Researcher: Which surface of the target does this nanobody cover? The target is a rhodanese domain-containing protein from Deinococcus sp. Leaf326.

Target sequence: MPGLTLVDLRADDDRGAAPLIAPGARQVLTLTLDEIEDGTHGLTPAAGSMVVVCERGARSQLAARYLRADGLDAQAWPGGWDSFAAALKDS

Starting nanobody: QVQLVESGGGLVQPRGSLRLSCAASGFTGRILLMSWYRQAPGKEREMVSTILLEGDGTNYSDSVKGRFTISRDNAKNTVYLHMNSLKPEDTAVYYCNAVSLYVSPWGQGTQVTVSS

Predicted complex (target, then binder):
């Protein structure tokens, strides 16, 4: 069954304090903007559709643009973690 | 089956206005957000605007701020892109996207052409 790949760009401390748990998602990956910008992320189209989230939203927009330039189906969550977490609770 | 039904594209004169619509149906689970992207010939697909379907939240690319407005009608699972003050550089195929935890499909796109 397909599902979204969620890409969490948040720093270790933020992820530890508020883990991304989404049992309906295909997978949750941790990457950094540097890995994505450098093309060392290792993702292929087999990852499916991706949503990128970060603490404030700005880095996610840039990361999603780089992933799309690599031929991947990626987009950024438009806000930060708080809005994303709230949306997940209601899922 | 999941569907995104787009409408409203067409040919318009510069400084004109156009409204795009995208209706979503058939989703399992809640739709978290809906977005408009666009792709002009020879360019990468870019985000135009995104709206949360729960709570308050919109986002716009810098190139469209002040000219485009995204809105929603949750009773219909539909979002709209109100485009004003259109410029030739807005010419592109506009794509609707919807995101849930299970799927994130794209529409087939609708052409917007702003004549010079």
């Amino acid at each position: 069954m397909p599902g979204l790949t969620l890409v969490d760009l948040r720093a270790d401390d933020d992820r530890g304090a508020a883990p991304l748990i989404a049992p309906g998602a295909r997978q949750v990956l941790t990457l950094t903007l540097d890995e994505i910008e450098d093309g060392t992320h290792g993702l292929t189209p087999a990852a499916g559709s991706m949503v990128v989230v970060c603490e404030r939203g700005a880095r996610s927009q840039l990361a999603a643009r780089y992933l799309r330039a690599d031929g991947l189906d990626a987009q950024a969550w438009p806000g930060g973690w708080d809005s994303f977490a709230a949306a997940l609770k209601d899922s | 089956q999941v569907q995104l039904v787009e409408s409203g594209g067409g040919l318009v004169q510069p400084r004109g206005s156009l409204r795009l619509s995208c209706a979503a149906s058939g989703f399992t689970g809640r739709i978290l957000l809906m977005s408009w992207y666009r792709q002009a010939p020879g360019k990468e697909r870019e985000m135009v605007s995104t709206i949360l379907l729960e709570g308050d939240g919109t986002n716009y690319s810098d190139s469209v701020k002040g000219r485009f407005t995204i809105s929603r009608d949750n009773a219909k699972n539909t979002v709209y892109l109100h485009m004003n003050s259109l410029k030739p550089e807005d010419t592109a195929v506009y794509y609707c996207n919807a995101v849930s935890l299970y799927v994130s499909p794209w529409g087939q796109g609708t052409q917007v052409t702003v004549s010079s």

Modeller: It covers the target's N-terminal strand at Gly3 and Leu4, the stretch from Gln75 to Pro78, and the C-terminal helix around Ala87 and Leu88. Numbering is sequential along each chain. All structures and binding outcomes here are computed from modelled complexes, not measured.

Researcher: Are the binder substitutions Val99→Glu and Val103→Ser, together in CDR3, bad news for binding?

Modeller: Yes, predicted binding suffers badly. Val99 rests against target Leu4, Val103 has no steady contact, and the variant finds no reliable placement. A charge beside leucine may be costly, but neither substitution is isolated.

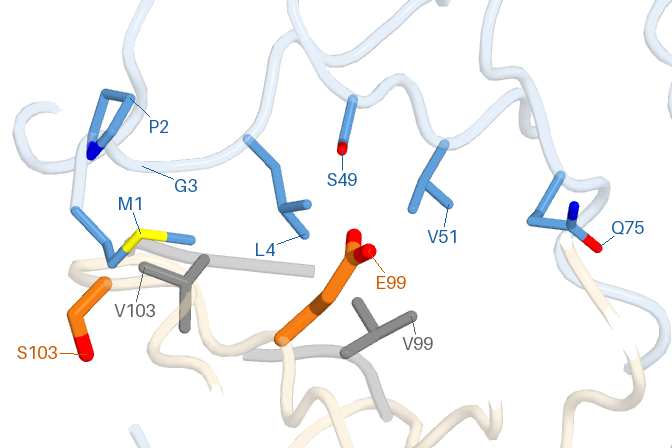
Val99→Glu and Val103→Ser near target Gly3, Leu4 and Val51, with old side chains gray, new ones orange and target residues blue. Dashes in these pictures mark polar contacts in a single prediction; the description keeps to bonds found in a majority of the models.

Researcher: Would Ser104→Asn, in CDR3, give me a better binder?

Modeller: Yes, a better one is predicted, and it becomes the parent, our running best. Serine only grazes the target, while the longer asparagine hydrogen-bonds to the Gly3 backbone and meets Ser49, probably securing the loop. Binder Met47, Thr50 and Asn59 also gain contacts.

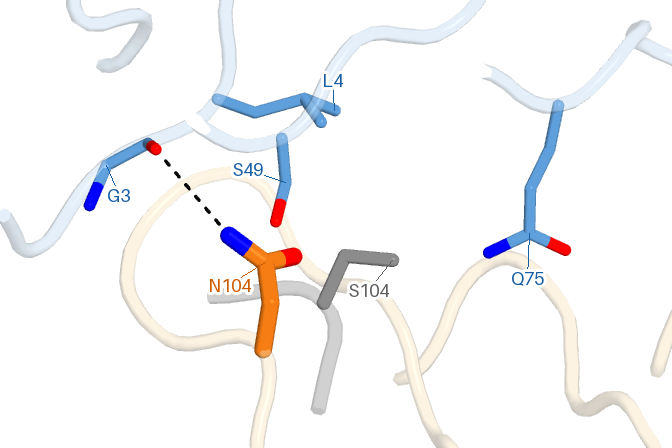
Ser104→Asn with target Gly3, Leu4 and Ser49.

Researcher: Does Ser100→Lys, in CDR3, make the association less stable?

Modeller: Yes, far less stable in the prediction. Serine just brushes target Leu4, yet with lysine no dependable complex emerges. The contacts don't explain why.

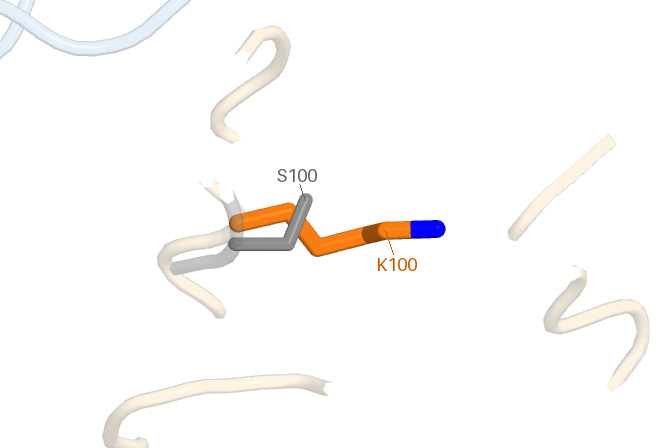
Ser100→Lys laid onto the parent's pose, with no target residue close enough to draw.

Researcher: Is Leu52→Asp in CDR2, with Val99→Asn in CDR3, bad news?

Modeller: No, predicted binding rises greatly, making this the parent. Asp52 keeps leucine's contacts with target Trp77 and Pro78, while Asn99 keeps Leu4 and adds Val51. Binder Leu33 gains Val51 and Pro78, and Tyr37 replaces Asn97 in hydrogen-bonding to target Gln75, though Arg30 loses a salt bridge to target Asp90. The binder may sit more snugly, but neither substitution can take the credit alone.

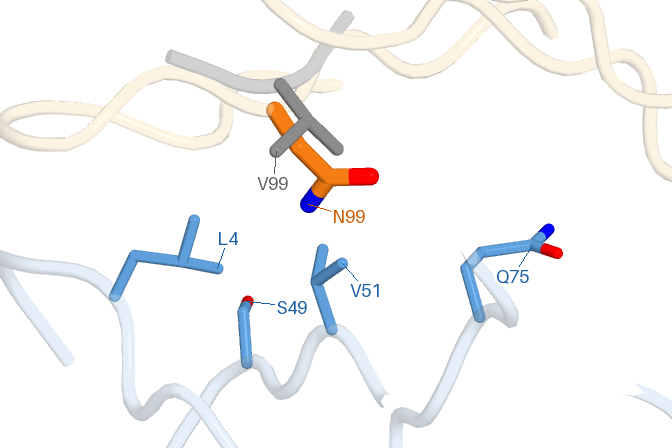
Val99→Asn with target Leu4, Val51 and Gln75.

Researcher: Would ordering Asn104→His get me a better binder?

Modeller: No, a much worse one is expected. Histidine trades the Gly3 hydrogen bond for bonds to target Ser49 and the Met1 backbone. Binder Tyr37 loses its Gln75 bond and Asn99 loses Val51, so the ring may shift the interface despite its new contacts.

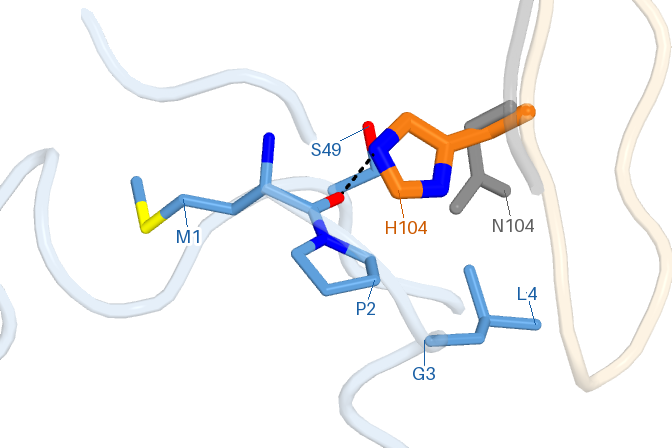
Asn104→His with target Met1, Pro2, Gly3 and Ser49.

Researcher: Do Leu33→Tyr in CDR1 and Tyr102→Thr in CDR3 destabilize the association?

Modeller: Yes, the predicted loss is large, with no credible docking. In the parent, Leu33 nestles against target Val51, Trp77 and Pro78, while Tyr102 touches Gly24 and bonds backbone to backbone with Gly3. Tyrosine could crowd Leu33's site, though this pair cannot establish that.

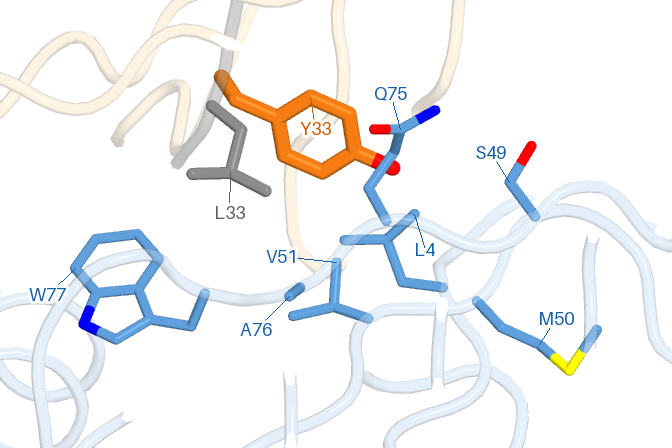
Leu33→Tyr with target Val51, Gln75 and Trp77.

Researcher: Is Leu33→Asn alone bad news?

Modeller: Yes, modelled binding drops sharply, and the binder has no settled position. Asparagine is close to leucine in size but polar, which probably suits that hydrophobic patch poorly.

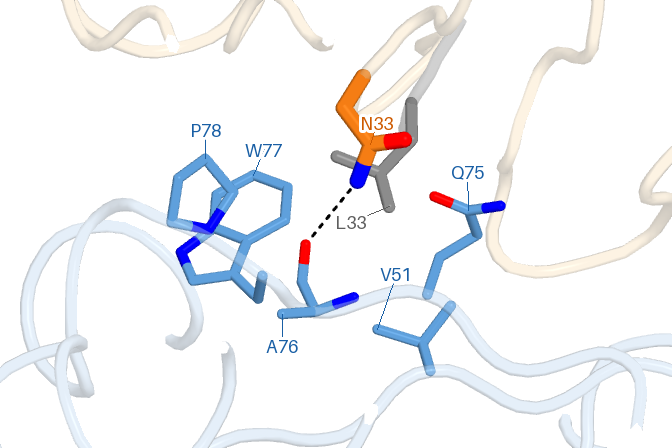
Leu33→Asn with target Val51, Trp77 and Pro78.

Researcher: Would Tyr102→Leu give me a better binder?

Modeller: No, a predicted equivalent, so the parent stays. The contact with target Gly24 goes, but the backbone bond to Gly3 survives. The ring seems dispensable, which points toward position 33 in the earlier pair.

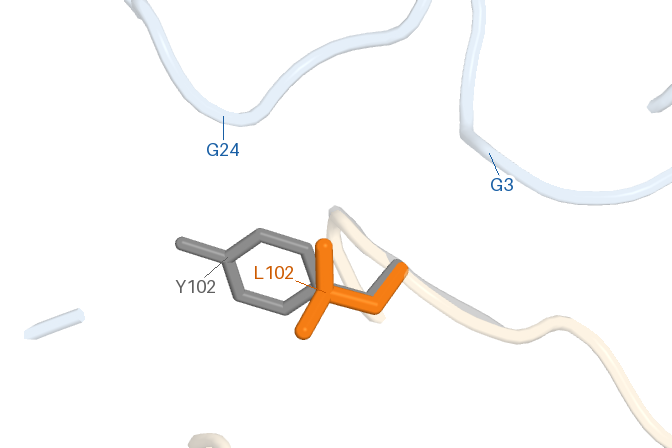
Tyr102→Leu with target Gly3 and Gly24.

Researcher: Does Leu33→Thr make the association less stable?

Modeller: Yes, much less by prediction, again without a trustworthy arrangement. Threonine is shorter and partly polar, so it probably cannot cover target Val51, Trp77 and Pro78 as leucine does.

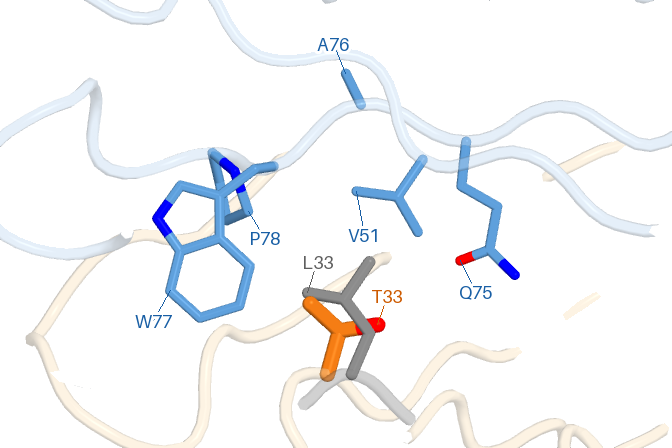
Leu33→Thr with target Val51, Trp77 and Pro78.

Researcher: Does binding suffer with Leu101→Ile, in CDR3?

Modeller: No, the prediction is neutral, and we keep leucine. Isoleucine preserves the backbone bond to target Leu4 and the contacts with Gly24, Ala25 and Leu88. Either branched hydrophobic shape appears to fit.

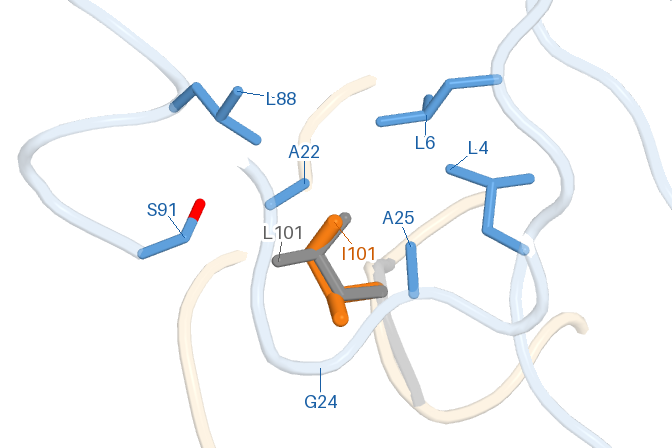
Leu101→Ile with target Leu4, Gly24, Ala25 and Leu88.

Researcher: Would I get a better binder from Ser35→Thr in CDR1 plus Gly57→Ala in CDR2?

Modeller: No, the computed binder is worse. Ser35 hydrogen-bonds to target Gln75, whereas threonine merely leans on it. Alanine meets Pro78 more fully than glycine, but binder Thr50 and Asn59 lose hydrogen bonds. Either substitution could be responsible.

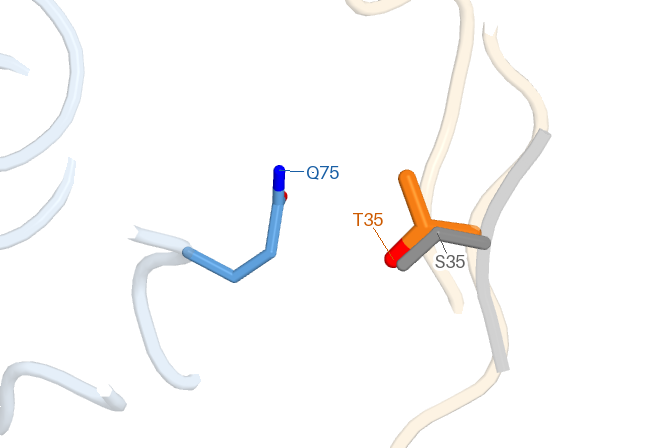
Ser35→Thr with target Gln75.

Researcher: Does Gly57→Ile destabilize the association?

Modeller: Yes, predicted stability falls. Isoleucine reaches target Pro78 and Gly79, and binder Tyr37 gains a bond to Arg68. However, Leu33 loses Val51 and Ser35 loses its Gln75 bond, suggesting that bulk here nudges the binder off its seat.

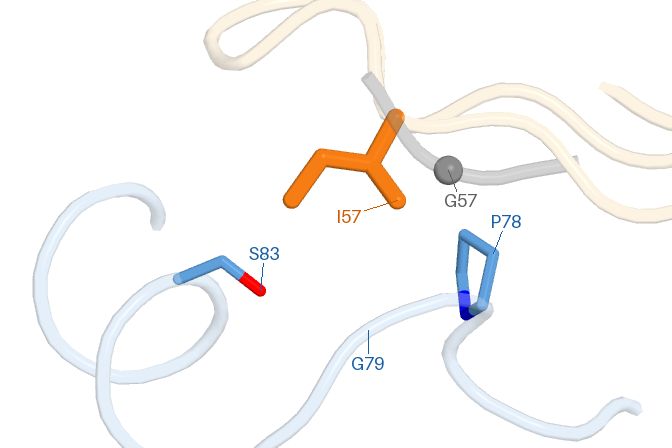
Gly57→Ile with target Pro78 and Gly79.

Researcher: Are Arg30→Asp and Ser35→Gly, both in CDR1, bad news?

Modeller: Yes, predicted binding suffers heavily, and no convincing complex forms. Arg30 lies against target Asp90 and Ser91, where aspartate might be repelled, and glycine lacks the hydroxyl that bonds to Gln75. The two effects cannot be separated.

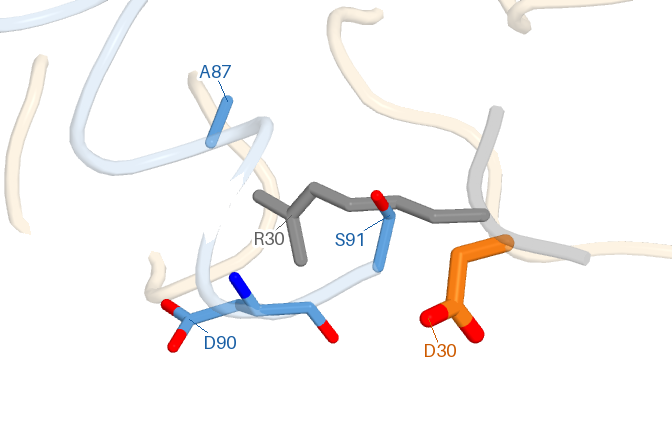
Arg30→Asp with target Ala87, Asp90 and Ser91.

Researcher: Would ordering Thr50→Val, in CDR2, give me a better binder?

Modeller: Yes, it is predicted to be better and becomes the parent. Valine has threonine's shape without the hydroxyl, so it still presses against target Gln75 but gives up the hydrogen bond. Binder Asn59 also loses its bond to the Ala76 backbone. The contacts don't explain the gain, though valine may be easier to bury while Ser35 and Tyr37 satisfy Gln75.

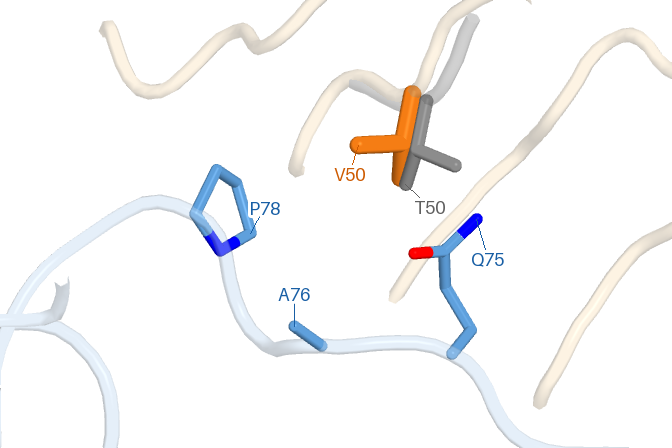
Thr50→Val with target Gln75, Ala76 and Pro78.

Researcher: Does Arg30→Lys make the association less stable?

Modeller: No, modelled stability is about the same, so arginine stays. It now only skims target Ala87 and Ser91. Lysine keeps the charge and rests on Ser91, while binder Leu101 loses Leu88.

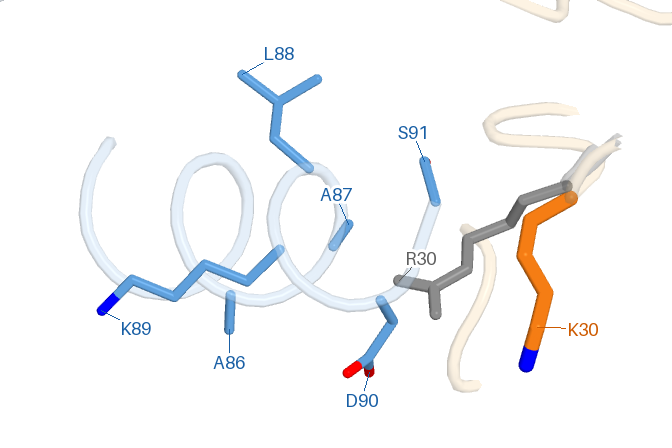
Arg30→Lys with target Ala87, Asp90 and Ser91.

Researcher: Is Thr58→Ile, in CDR2, bad news?

Modeller: No, it's neutral in the prediction, and the parent stands. Both side chains hardly reach target Pro78, so the added hydrophobic surface probably goes unused.

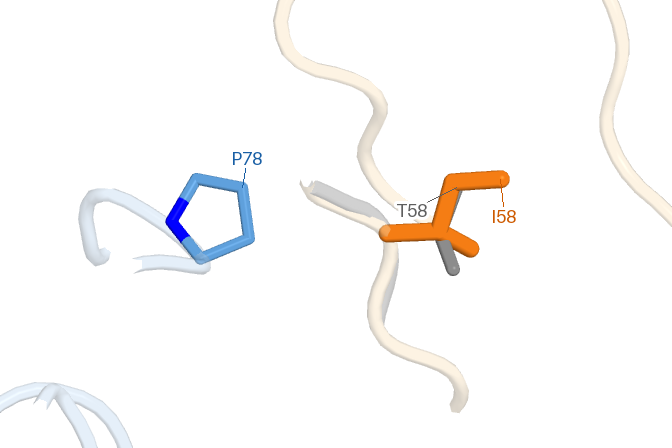
Thr58→Ile with target Pro78.

Researcher: Would Tyr102→Asn give me a better binder?

Modeller: No, an equivalent one is expected, so tyrosine stays. Like leucine, asparagine loses target Gly24 but retains the backbone bond to Gly3, which needs no particular side chain. Binder Glu54 also picks up target Ala87.

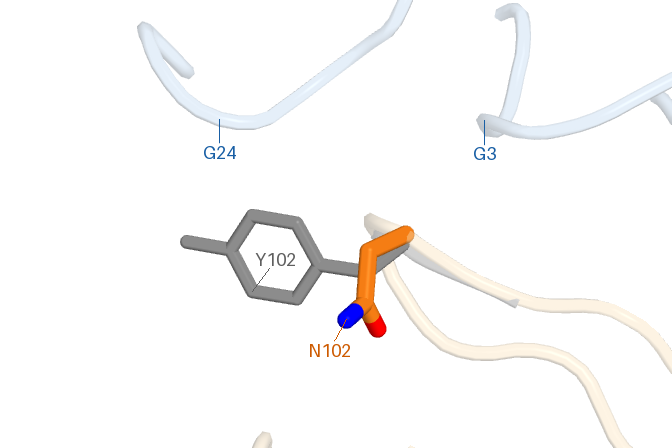
Tyr102→Asn with target Gly3 and Gly24.

Researcher: Which design comes out best overall?

Modeller: The one carrying Thr50→Val, Leu52→Asp, Val99→Asn and Ser104→Asn. It has a confidently modelled interface and is predicted to bind far better than the starting nanobody.

Final sequence: QVQLVESGGGLVQPRGSLRLSCAASGFTGRILLMSWYRQAPGKEREMVSVIDLEGDGTNYSDSVKGRFTISRDNAKNTVYLHMNSLKPEDTAVYYCNANSLYVNPWGQGTQVTVSS

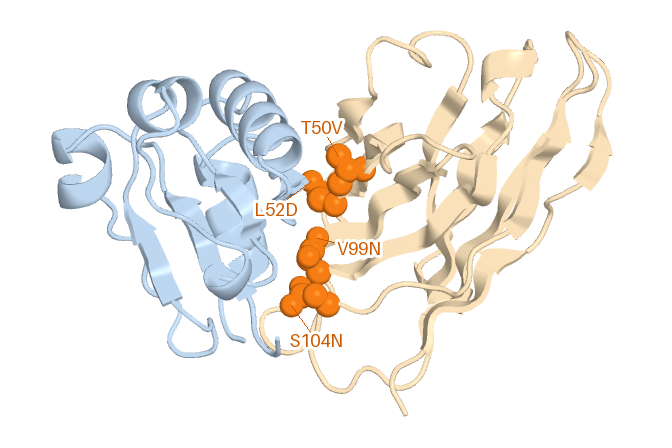
The whole final complex, with the target pale blue, the binder pale orange and side chains that differ from the start as orange spheres.

Researcher: What does this target want from a binder?

Modeller: The predictions favor leucine at binder position 33, against the hydrophobic patch of target Val51, Trp77 and Pro78. Around target Gln75, they favor hydrogen bonds from Ser35 and Tyr37, with a nonpolar valine at 50. Asp52 and Asn99 are favored as a pair.

Along the target's N-terminal strand, they favor backbone bonds from binder positions 101 and 102, plus a compact amide at 104 reaching Gly3. Leucine or isoleucine suits 101, while 102 accepts varied side chains, 58 takes threonine or isoleucine, and 30 takes arginine or lysine.

They argue against smaller or polar replacements at 33, bulk at 57, lysine at 100 and histidine at 104. Tyrosine at 33, glutamate at 99, aspartate at 30 and replacements for Ser35 also call for caution, although each appears only alongside another substitution.